Scientist: The target is a DUF2384 domain-containing protein from Hyphomicrobiales: MKTLLNRLSIATGIGDNAPDEPGARVGYRLARMSKAARQRAEALRRIAIEDLGSSERADRWLSERVPFLGHRRPIDMMHTRKGTAAVEHTLFNMRHGIYS

The starting nanobody, numbered sequentially along its chain, is: QVQLVETGGGLVQPGGSLRLSCTASGFNSGLGPKTWYRQAPGKQRELVAVIQVILNITNYTDSVRGRFTISRDNTKNMVYLQMNSLKPEDTAVYYCNVWHSDSWGQGTQVTVSS

A model of the two together, with the target as the first chain:
Amino acid sequence: MKTLLNRLSIATGIGDNAPDEPGARVGYRLARMSKAARQRAEALRRIAIEDLGSSERADRWLSERVPFLGHRRPIDMMHTRKGTAAVEHTLFNMRHGIYS
Amino acid sequence: QVQLVETGGGLVQPGGSLRLSCTASGFNSGLGPKTWYRQAPGKQRELVAVIQVILNITNYTDSVRGRFTISRDNTKNMVYLQMNSLKPEDTAVYYCNVWHSDSWGQGTQVTVSS
């Protein structure tokens, strides 16, 4: 089975220096993105907030290692177009209980 | 909270085409992926197509891939499903959605019959 995630390949990891606390990690990553990437990542974060119910819950999920993403943290891959697409897909599948 | 209105269904012969439209309004109507589902009598509602909104990435269930196209019009807050090469097994009520949620519209009936 070919999934969107299988075709998008895991983005190269960014820095081991990122904080462990979820809100701090999200802020750290966003601050180091290009303007275009940050705009996409911020839009995706707003979707996650709406879906998960609070900024705290969204940032926690964005900072957790997610098995469907190859045990990557969503926020660590949202600096790329492929990573942003994979994260949006994963969030949709979590909401609908579908892994594809 | 979300108001969903599907239009464009009808009766067509096999091989025909239809274009479904969806208007979503209300709280949270503009966020997240947009979807089309369908439900045939006596069957569970199944996902047909999805469009991710940040980069407009599309995906489809295998039975419709290559025949159906999901799209959106950002300026009109509209979602569409272009349905080509229709088959009798496509007969169903079609629903759009912005959430895997309890908010569903009335749907629009598509009937493919000789």
């Amino acid at each position: 089975m070919k999934t969107l995630l299988n075709r998008l390949s895991i983005a190269t990891g960014i820095g081991d220096n990122a904080p462990d606390e979820p809100g701090a990690r999200v802020g750290y990553r966003l601050a180091r993105m290009s303007k275009a990437a940050r705009q996409r990542a911020e839009a995706l974060r707003r979707i996650a907030i709406e879906d998960l119910g609070s900024s705290e819950r969204a940032d926690r999920w964005l900072s957790e290692r997610v098995p469907f993403l190859g045990h990557r943290r969503p926020i660590d891959m949202m600096h790329t177009r492929k990573g942003t697409a994979a994260v949006e897909h994963t969030l949709f599948n979590m909401r609908h209980g579908i892994y594809s | 909270q979300v108001q969903l209105v599907e239009t464009g269904g009808g009766l067509v012969q096999p091989g025909g085409s239809l274009r479904l439209s969806c208007t979503a309004s209300g709280f949270n109507s503009g966020l997240g992926p947009k979807t089309w589902y369908r439900q045939a009598p006596g069957k569970q509602r199944e996902l047909v197509a999805v469009i991710q909104v940040i980069l407009n990435i599309t995906n489809y269930t295998d039975s419709v891939r290559g025949r159906f196209t999901i799209s959106r019009d950002n300026t009109k807050n509209m979602v569409y499903l272009q349905m080509n090469s229709l088959k009798p097994e496509d007969t169903a009520v079609y629903y759009c959605n912005v959430w895997h949620s309890d908010s569903w519209g009335q749907g629009t009936q598509v009937t493919v019959s000789s």

Colleague: All structures and outcomes here are computed predictions, and none has been confirmed by experiment.

Scientist: What happens when the binder takes p.Ile54Leu in CDR2 and p.Ser101Asp in CDR3?

Colleague: The pair is predicted to be very harmful relative to the starting design. Binder Ile54 nestles among target Arg40, Ala43, Leu44, Ile47, Thr84 and Glu88, and its backbone hydrogen-bonds to that glutamate. Binder Ser101 has no consistent partner. The variant cannot be placed reliably on the target, so its contacts are unknown, and neither substitution can be blamed alone.

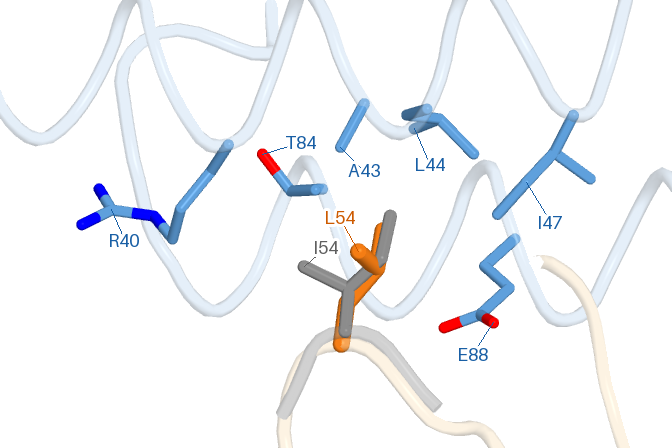
Binder p.Ile54Leu, with the old side chain gray, the new one orange, and target residues including Arg40, Ile47 and Glu88 blue. Each close-up shows one of several predicted models, with close polar atoms joined by dashes; a bond that most other predictions lack is treated as absent in the text.

Scientist: How about p.Gln52Asp, in the binder's CDR2?

Colleague: It underperforms the starting design by a wide margin in silico. The glutamine hydrogen-bonds to the backbone of target Ala85 and rests against target Glu88 and His89. With aspartate, no dependable complex emerges. Aspartate is shorter, cannot donate that hydrogen bond and would bring negative charge near a glutamate, any of which might contribute.

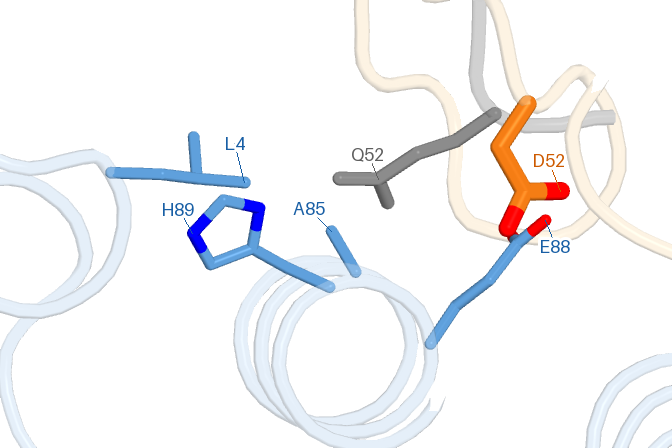
Binder p.Gln52Asp, overlaid on the earlier pose, with target Ala85, Glu88 and His89.

Scientist: And the binder with p.Gly32Thr in CDR1 plus p.Ile57Lys in CDR2?

Colleague: Together they are predicted to be severely harmful. Binder Gly32 only grazes target Ile47 and Glu88, and binder Ile57 just brushes target Ala85. The variant's position on the target is uncertain, and such light original contacts do not explain so large a setback.

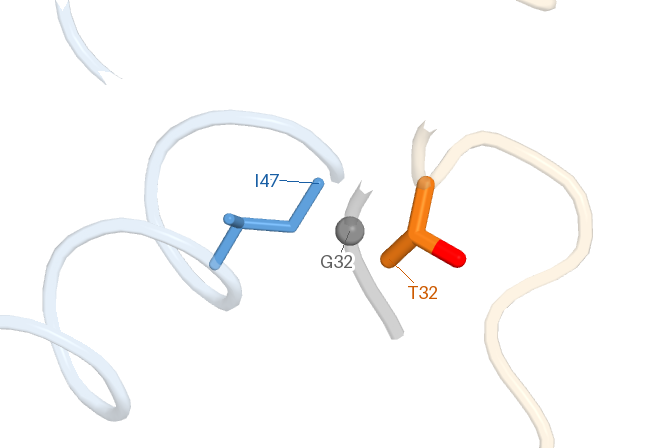
Binder p.Gly32Thr beside target Ile47.

Scientist: What do p.Pro33His in CDR1 and p.Val50Ile in CDR2 do to the binder?

Colleague: That design greatly underperforms in silico. Binder Pro33 lies against target Glu88 and Phe92, and binder Val50 meets the same aromatic ring. The new contacts cannot be read with confidence. Both replacements are larger and may crowd this patch, while losing proline may loosen the loop, but their effects cannot be separated.

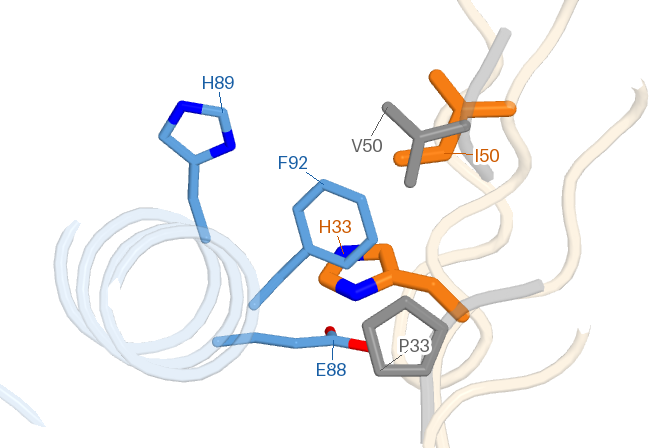
Binder p.Pro33His and p.Val50Ile with target Glu88, His89 and Phe92.

Scientist: How does p.Val53Leu fare, in the binder's CDR2?

Colleague: It is predicted to be very harmful. Binder Val53 hydrogen-bonds to target Glu88 through its backbone, whereas the leucine variant finds no convincing placement. Leucine has the same backbone groups, so I would infer that its longer, differently branched side chain disturbs how the loop sits.

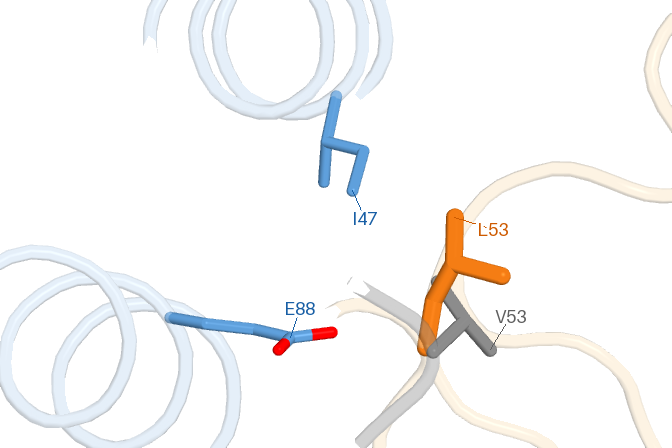
Binder p.Val53Leu near target Ile47 and Glu88.

Scientist: What about p.Gly32Asn alone, in the binder's CDR1?

Colleague: In silico it underperforms heavily. The glycine makes only faint contact, and the asparagine variant has no trustworthy arrangement to inspect. This does show that the position is sensitive by itself. Glycine fits tight spaces and adopts backbone angles that other residues resist, and either property could matter here.

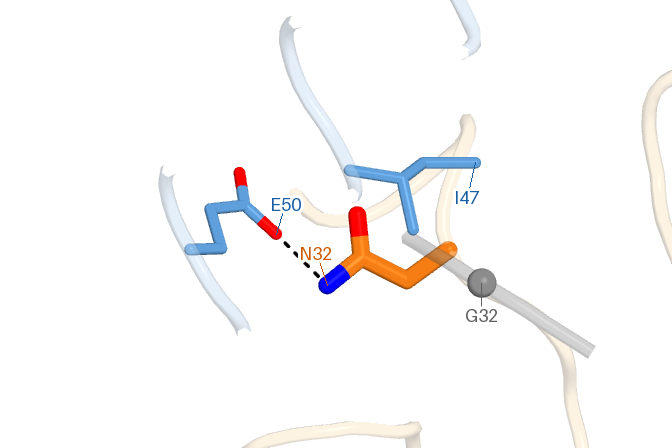
Binder p.Gly32Asn with target Ile47 and Glu50.

Scientist: Also in the binder's CDR1, what does p.Asn28Leu do?

Colleague: The prediction is that it is harmful, though less so than the earlier substitutions. Binder Asn28 both touches and hydrogen-bonds to target Glu50. Leucine keeps the touch but loses the bond, and binder Ile54 also loses contact with target Leu44. A polar amide probably suits the target's carboxylate better than a hydrocarbon does.

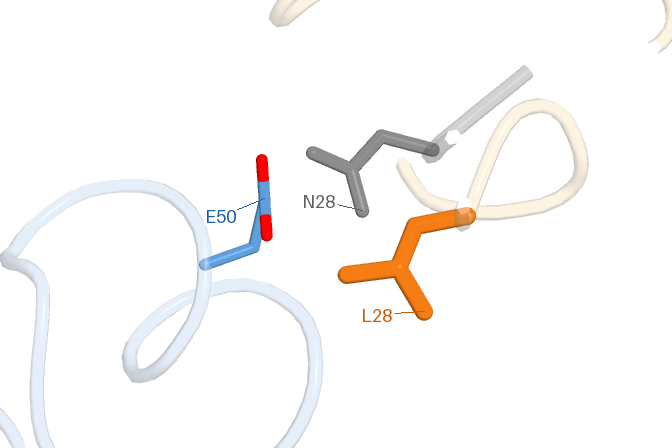
Binder p.Asn28Leu next to target Glu50.

Scientist: Suppose the binder carries both p.Gly32Phe and p.Ile54Leu?

Colleague: Then it underperforms the starting design badly in silico. Its binding geometry is unresolved. One substitution puts a large ring where glycine skims target Ile47, and the other reshapes a side chain surrounded by target helix residues. Either could be responsible.

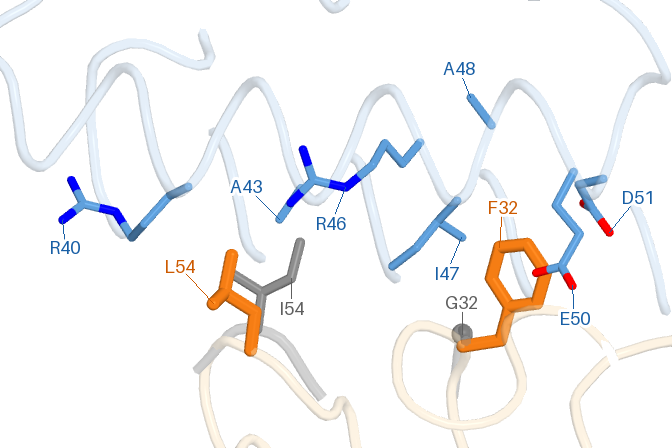
Binder p.Gly32Phe and p.Ile54Leu, overlaid on the earlier pose, with target residues including Arg40, Ile47 and Glu50.

Scientist: What comes of p.Leu31Lys in the binder's CDR1 with p.Ile54His in its CDR2?

Colleague: The combination is predicted to be highly harmful. Binder Leu31 originally leans on target Glu50, while binder Ile54 reaches nonpolar target residues such as Ala43 and Ile47. No reliable complex is modelled afterward. Both replacements are more polar and may suit that packing poorly, even though lysine could in principle pair with a glutamate.

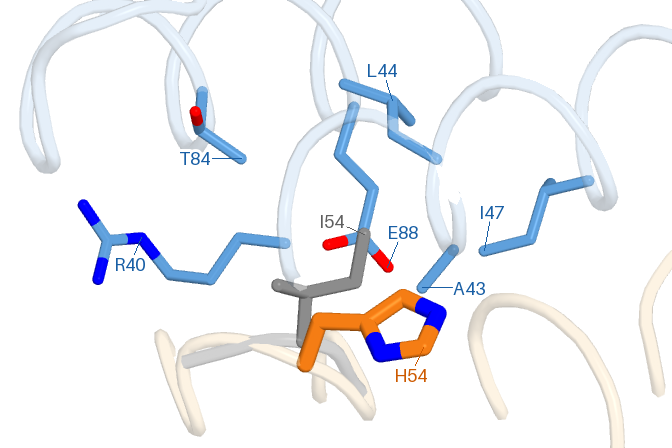
Binder p.Ile54His, overlaid on the earlier pose, among target Arg40, Ala43, Ile47 and Glu88.

Scientist: And p.Gln52Lys with p.Ile54Asn, both in the binder's CDR2?

Colleague: This design strongly underperforms in silico. Both original residues contact target Glu88, but the variant's placement is too uncertain to tell whether lysine forms a salt bridge there. Losing glutamine's hydrogen bond to target Ala85, or isoleucine's nonpolar bulk, could account for the result.

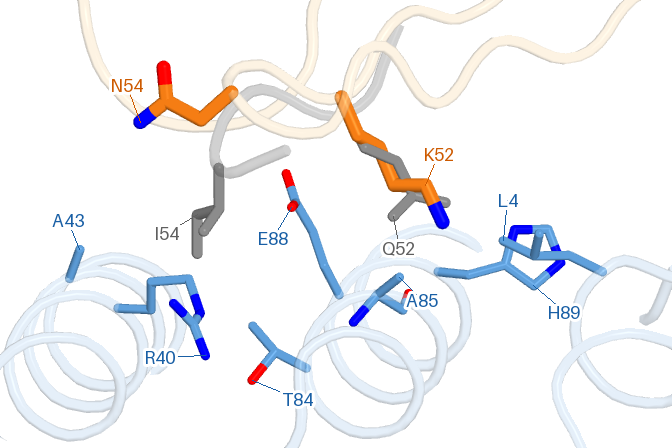
Binder p.Gln52Lys and p.Ile54Asn, overlaid on the earlier pose, with target Arg40, Ala85, Glu88 and His89.

Scientist: What is the effect of p.Gly32Asp in the binder?

Colleague: It is predicted to be very harmful. The glycine's light contacts give way to a complex with no settled arrangement. Repulsion from nearby target glutamates is conceivable, but neutral asparagine also does badly, so lack of room or backbone strain is the more consistent inference.

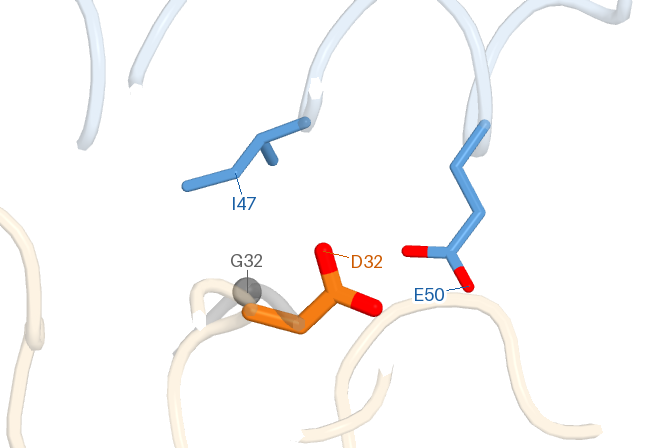
Binder p.Gly32Asp, overlaid on the earlier pose, near target Ile47 and Glu50.

Scientist: How does the binder respond to p.Ile54Thr by itself?

Colleague: It underperforms sharply in silico. Isoleucine spans target helix residues from Arg40 and Ile47 across to Thr84 and Glu88, while threonine's contacts cannot be assigned. Threonine branches at the same carbon but is smaller and polar, which suggests that this site needs hydrophobic filling.

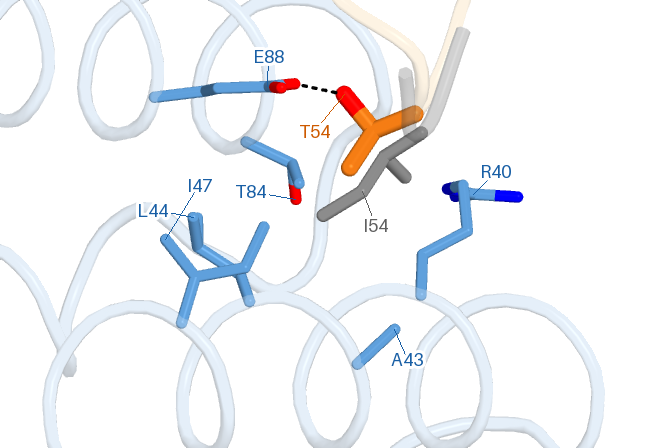
Binder p.Ile54Thr among target Arg40, Ala43, Leu44, Ile47, Thr84 and Glu88.

Scientist: What about p.Pro33Tyr in the binder's CDR1 with p.Leu55Ile in its CDR2?

Colleague: A strongly harmful effect is predicted. Binder Leu55 lies along target Arg40 and Arg81, whose long side chains offer some nonpolar surface, and binder Pro33 meets target Glu88 and Phe92. The variant yields no credible placement. Both designs that replace this proline do poorly, but each carries another substitution, so its role remains unproven.

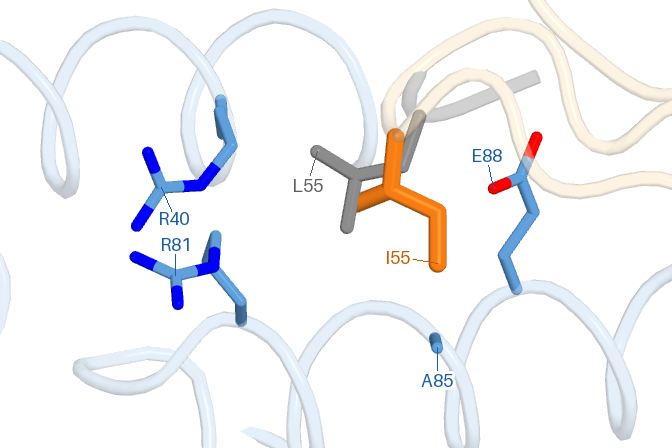
Binder p.Leu55Ile with target Arg40, Arg81, Ala85 and Glu88.

Scientist: And p.Leu31His on its own, in the binder's CDR1?

Colleague: That substitution is predicted to be severely harmful. Leucine sits against target Glu50, and where histidine would sit is unclear. Its flat, polar ring may be a poor stand-in for an aliphatic side chain, although the original contact hardly explains the size of the loss.

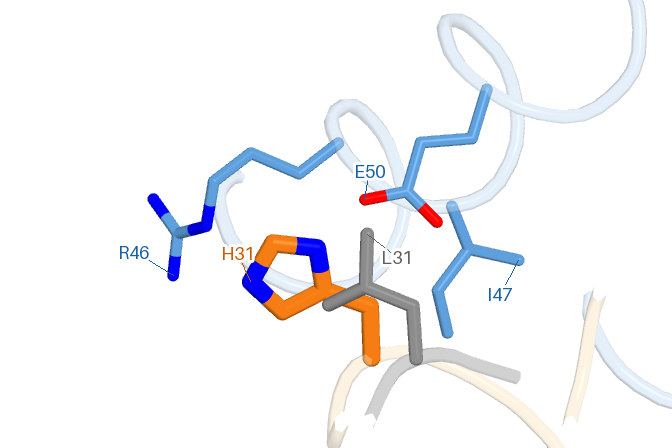
Binder p.Leu31His beside target Arg46, Ile47 and Glu50.

Scientist: How does p.Val53Ile turn out in the binder's CDR2?

Colleague: It underperforms in silico, so the starting sequence remains the best design so far. Isoleucine keeps the backbone hydrogen bond to target Glu88 and adds packing against target Ile47, so the contacts do not explain the decline. It does less harm than leucine, perhaps because it retains valine's branching while still being too large.

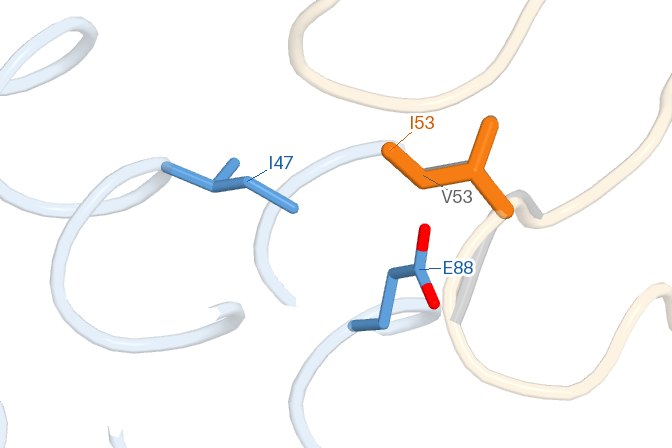
Binder p.Val53Ile with target Ile47 and Glu88.

Scientist: What does p.Trp99Phe do in the binder's CDR3?

Colleague: It outperforms the starting design in silico and becomes the best design so far. Tryptophan contacts target Asp51 and Arg95. Phenylalanine keeps those, reaches target Ile47, Leu91, Phe92 and His96, and gains a hydrogen bond from its backbone to target Arg95. The smaller ring may let the loop settle closer to the helices. Elsewhere, binder Ile54 loses touch with target Leu44.

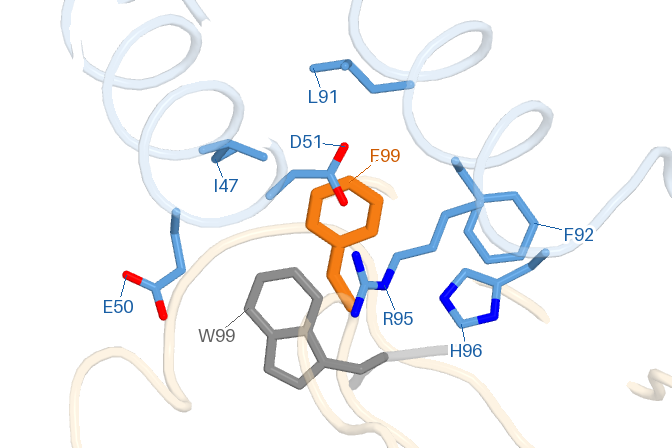
Binder p.Trp99Phe among target Ile47, Asp51, Leu91, Phe92, Arg95 and His96.

Scientist: Building on that binder, what about p.Phe99Ser with p.Asp102Trp, both in CDR3?

Colleague: The pair is predicted to be helpful, and both substitutions carry forward in the best design so far. Binder Ser99 gives up the ring's packing but keeps the backbone hydrogen bond to target Arg95. At binder position 102, a salt bridge to that arginine gives way to tryptophan packing against it. Aromatic rings often pair well with arginine, and serine might make room for this one, but neither substitution can be credited separately.

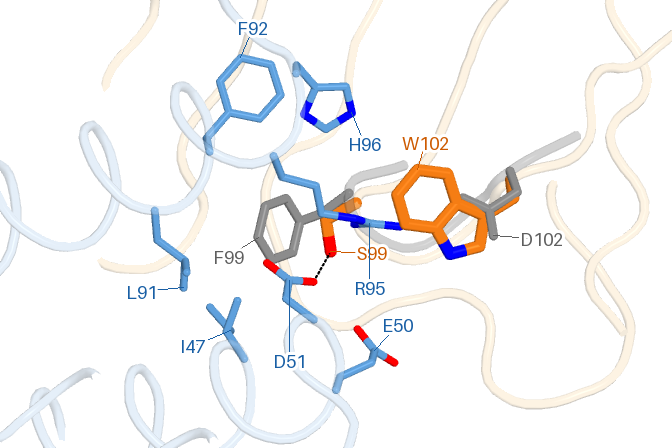
Binder p.Phe99Ser and p.Asp102Trp with target residues including Asp51, Phe92 and Arg95.

Scientist: On that background, what is the effect of p.Gly32Ser in the binder's CDR1?

Colleague: It greatly underperforms the best design so far in silico and is dropped. Serine, like glycine, only skims target Ile47 and Glu50, but its neighbours rearrange. Binder Leu31 loses its packing and backbone hydrogen bond with target Glu50, and binder Gln52 loses its bond to target Ala85. In return, binder Ser29 hydrogen-bonds to target Glu50, while binder Leu31 and Leu55 touch target Ala43 and Ala85, respectively. Even a small side chain here seems to shift the loops unfavorably.

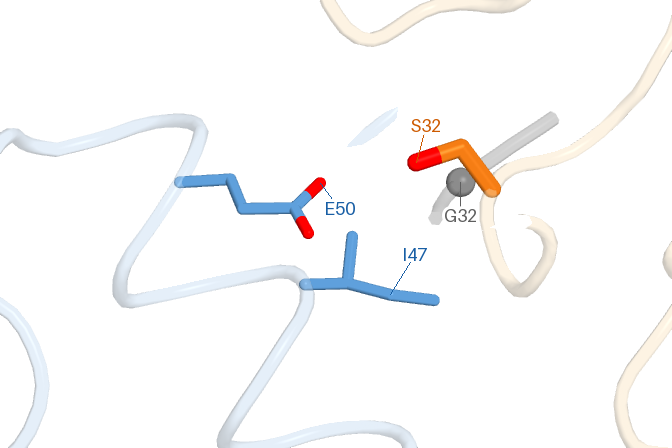
Binder p.Gly32Ser near target Ile47 and Glu50.

Scientist: Which design is best overall?

Colleague: The one carrying p.Trp99Ser and p.Asp102Trp relative to the start. It far outperforms the starting design in silico, with moderate confidence in its predicted interface. Its sequence is: QVQLVETGGGLVQPGGSLRLSCTASGFNSGLGPKTWYRQAPGKQRELVAVIQVILNITNYTDSVRGRFTISRDNTKNMVYLQMNSLKPEDTAVYYCNVSHSWSWGQGTQVTVSS

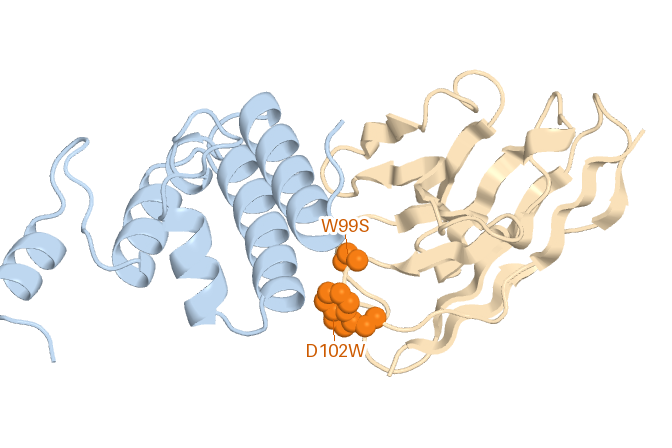
The whole final complex, with the target pale blue, the binder pale orange, and binder Ser99 and Trp102 as orange spheres.

Scientist: So what does this target want from a binder?

Colleague: The predictions favor a CDR2 fitted closely around target Glu88. That means hydrophobic Ile54, compact Val53 and the amide of Gln52 on the binder, with its Leu55 lying against target Arg40 and Arg81. Binder Pro33, Thr35, Leu47 and Val50 supply a largely nonpolar surface for target Phe92, though none is tested alone.

Near target Glu50, they favor a hydrogen-bonding Asn28, an aliphatic Leu31 and a preserved Gly32 in the binder's CDR1. The predicted gains come from CDR3, where binder Ser99 and His100 offer backbone hydrogen bonds to target Arg95 and binder Trp102 packs against it. Binder His100 also hydrogen-bonds to target Glu50.

They disfavor adding a side chain at binder position 32, enlarging 53, putting a polar residue at 31 or 54, placing aspartate at 52 or removing the hydrogen bond at 28.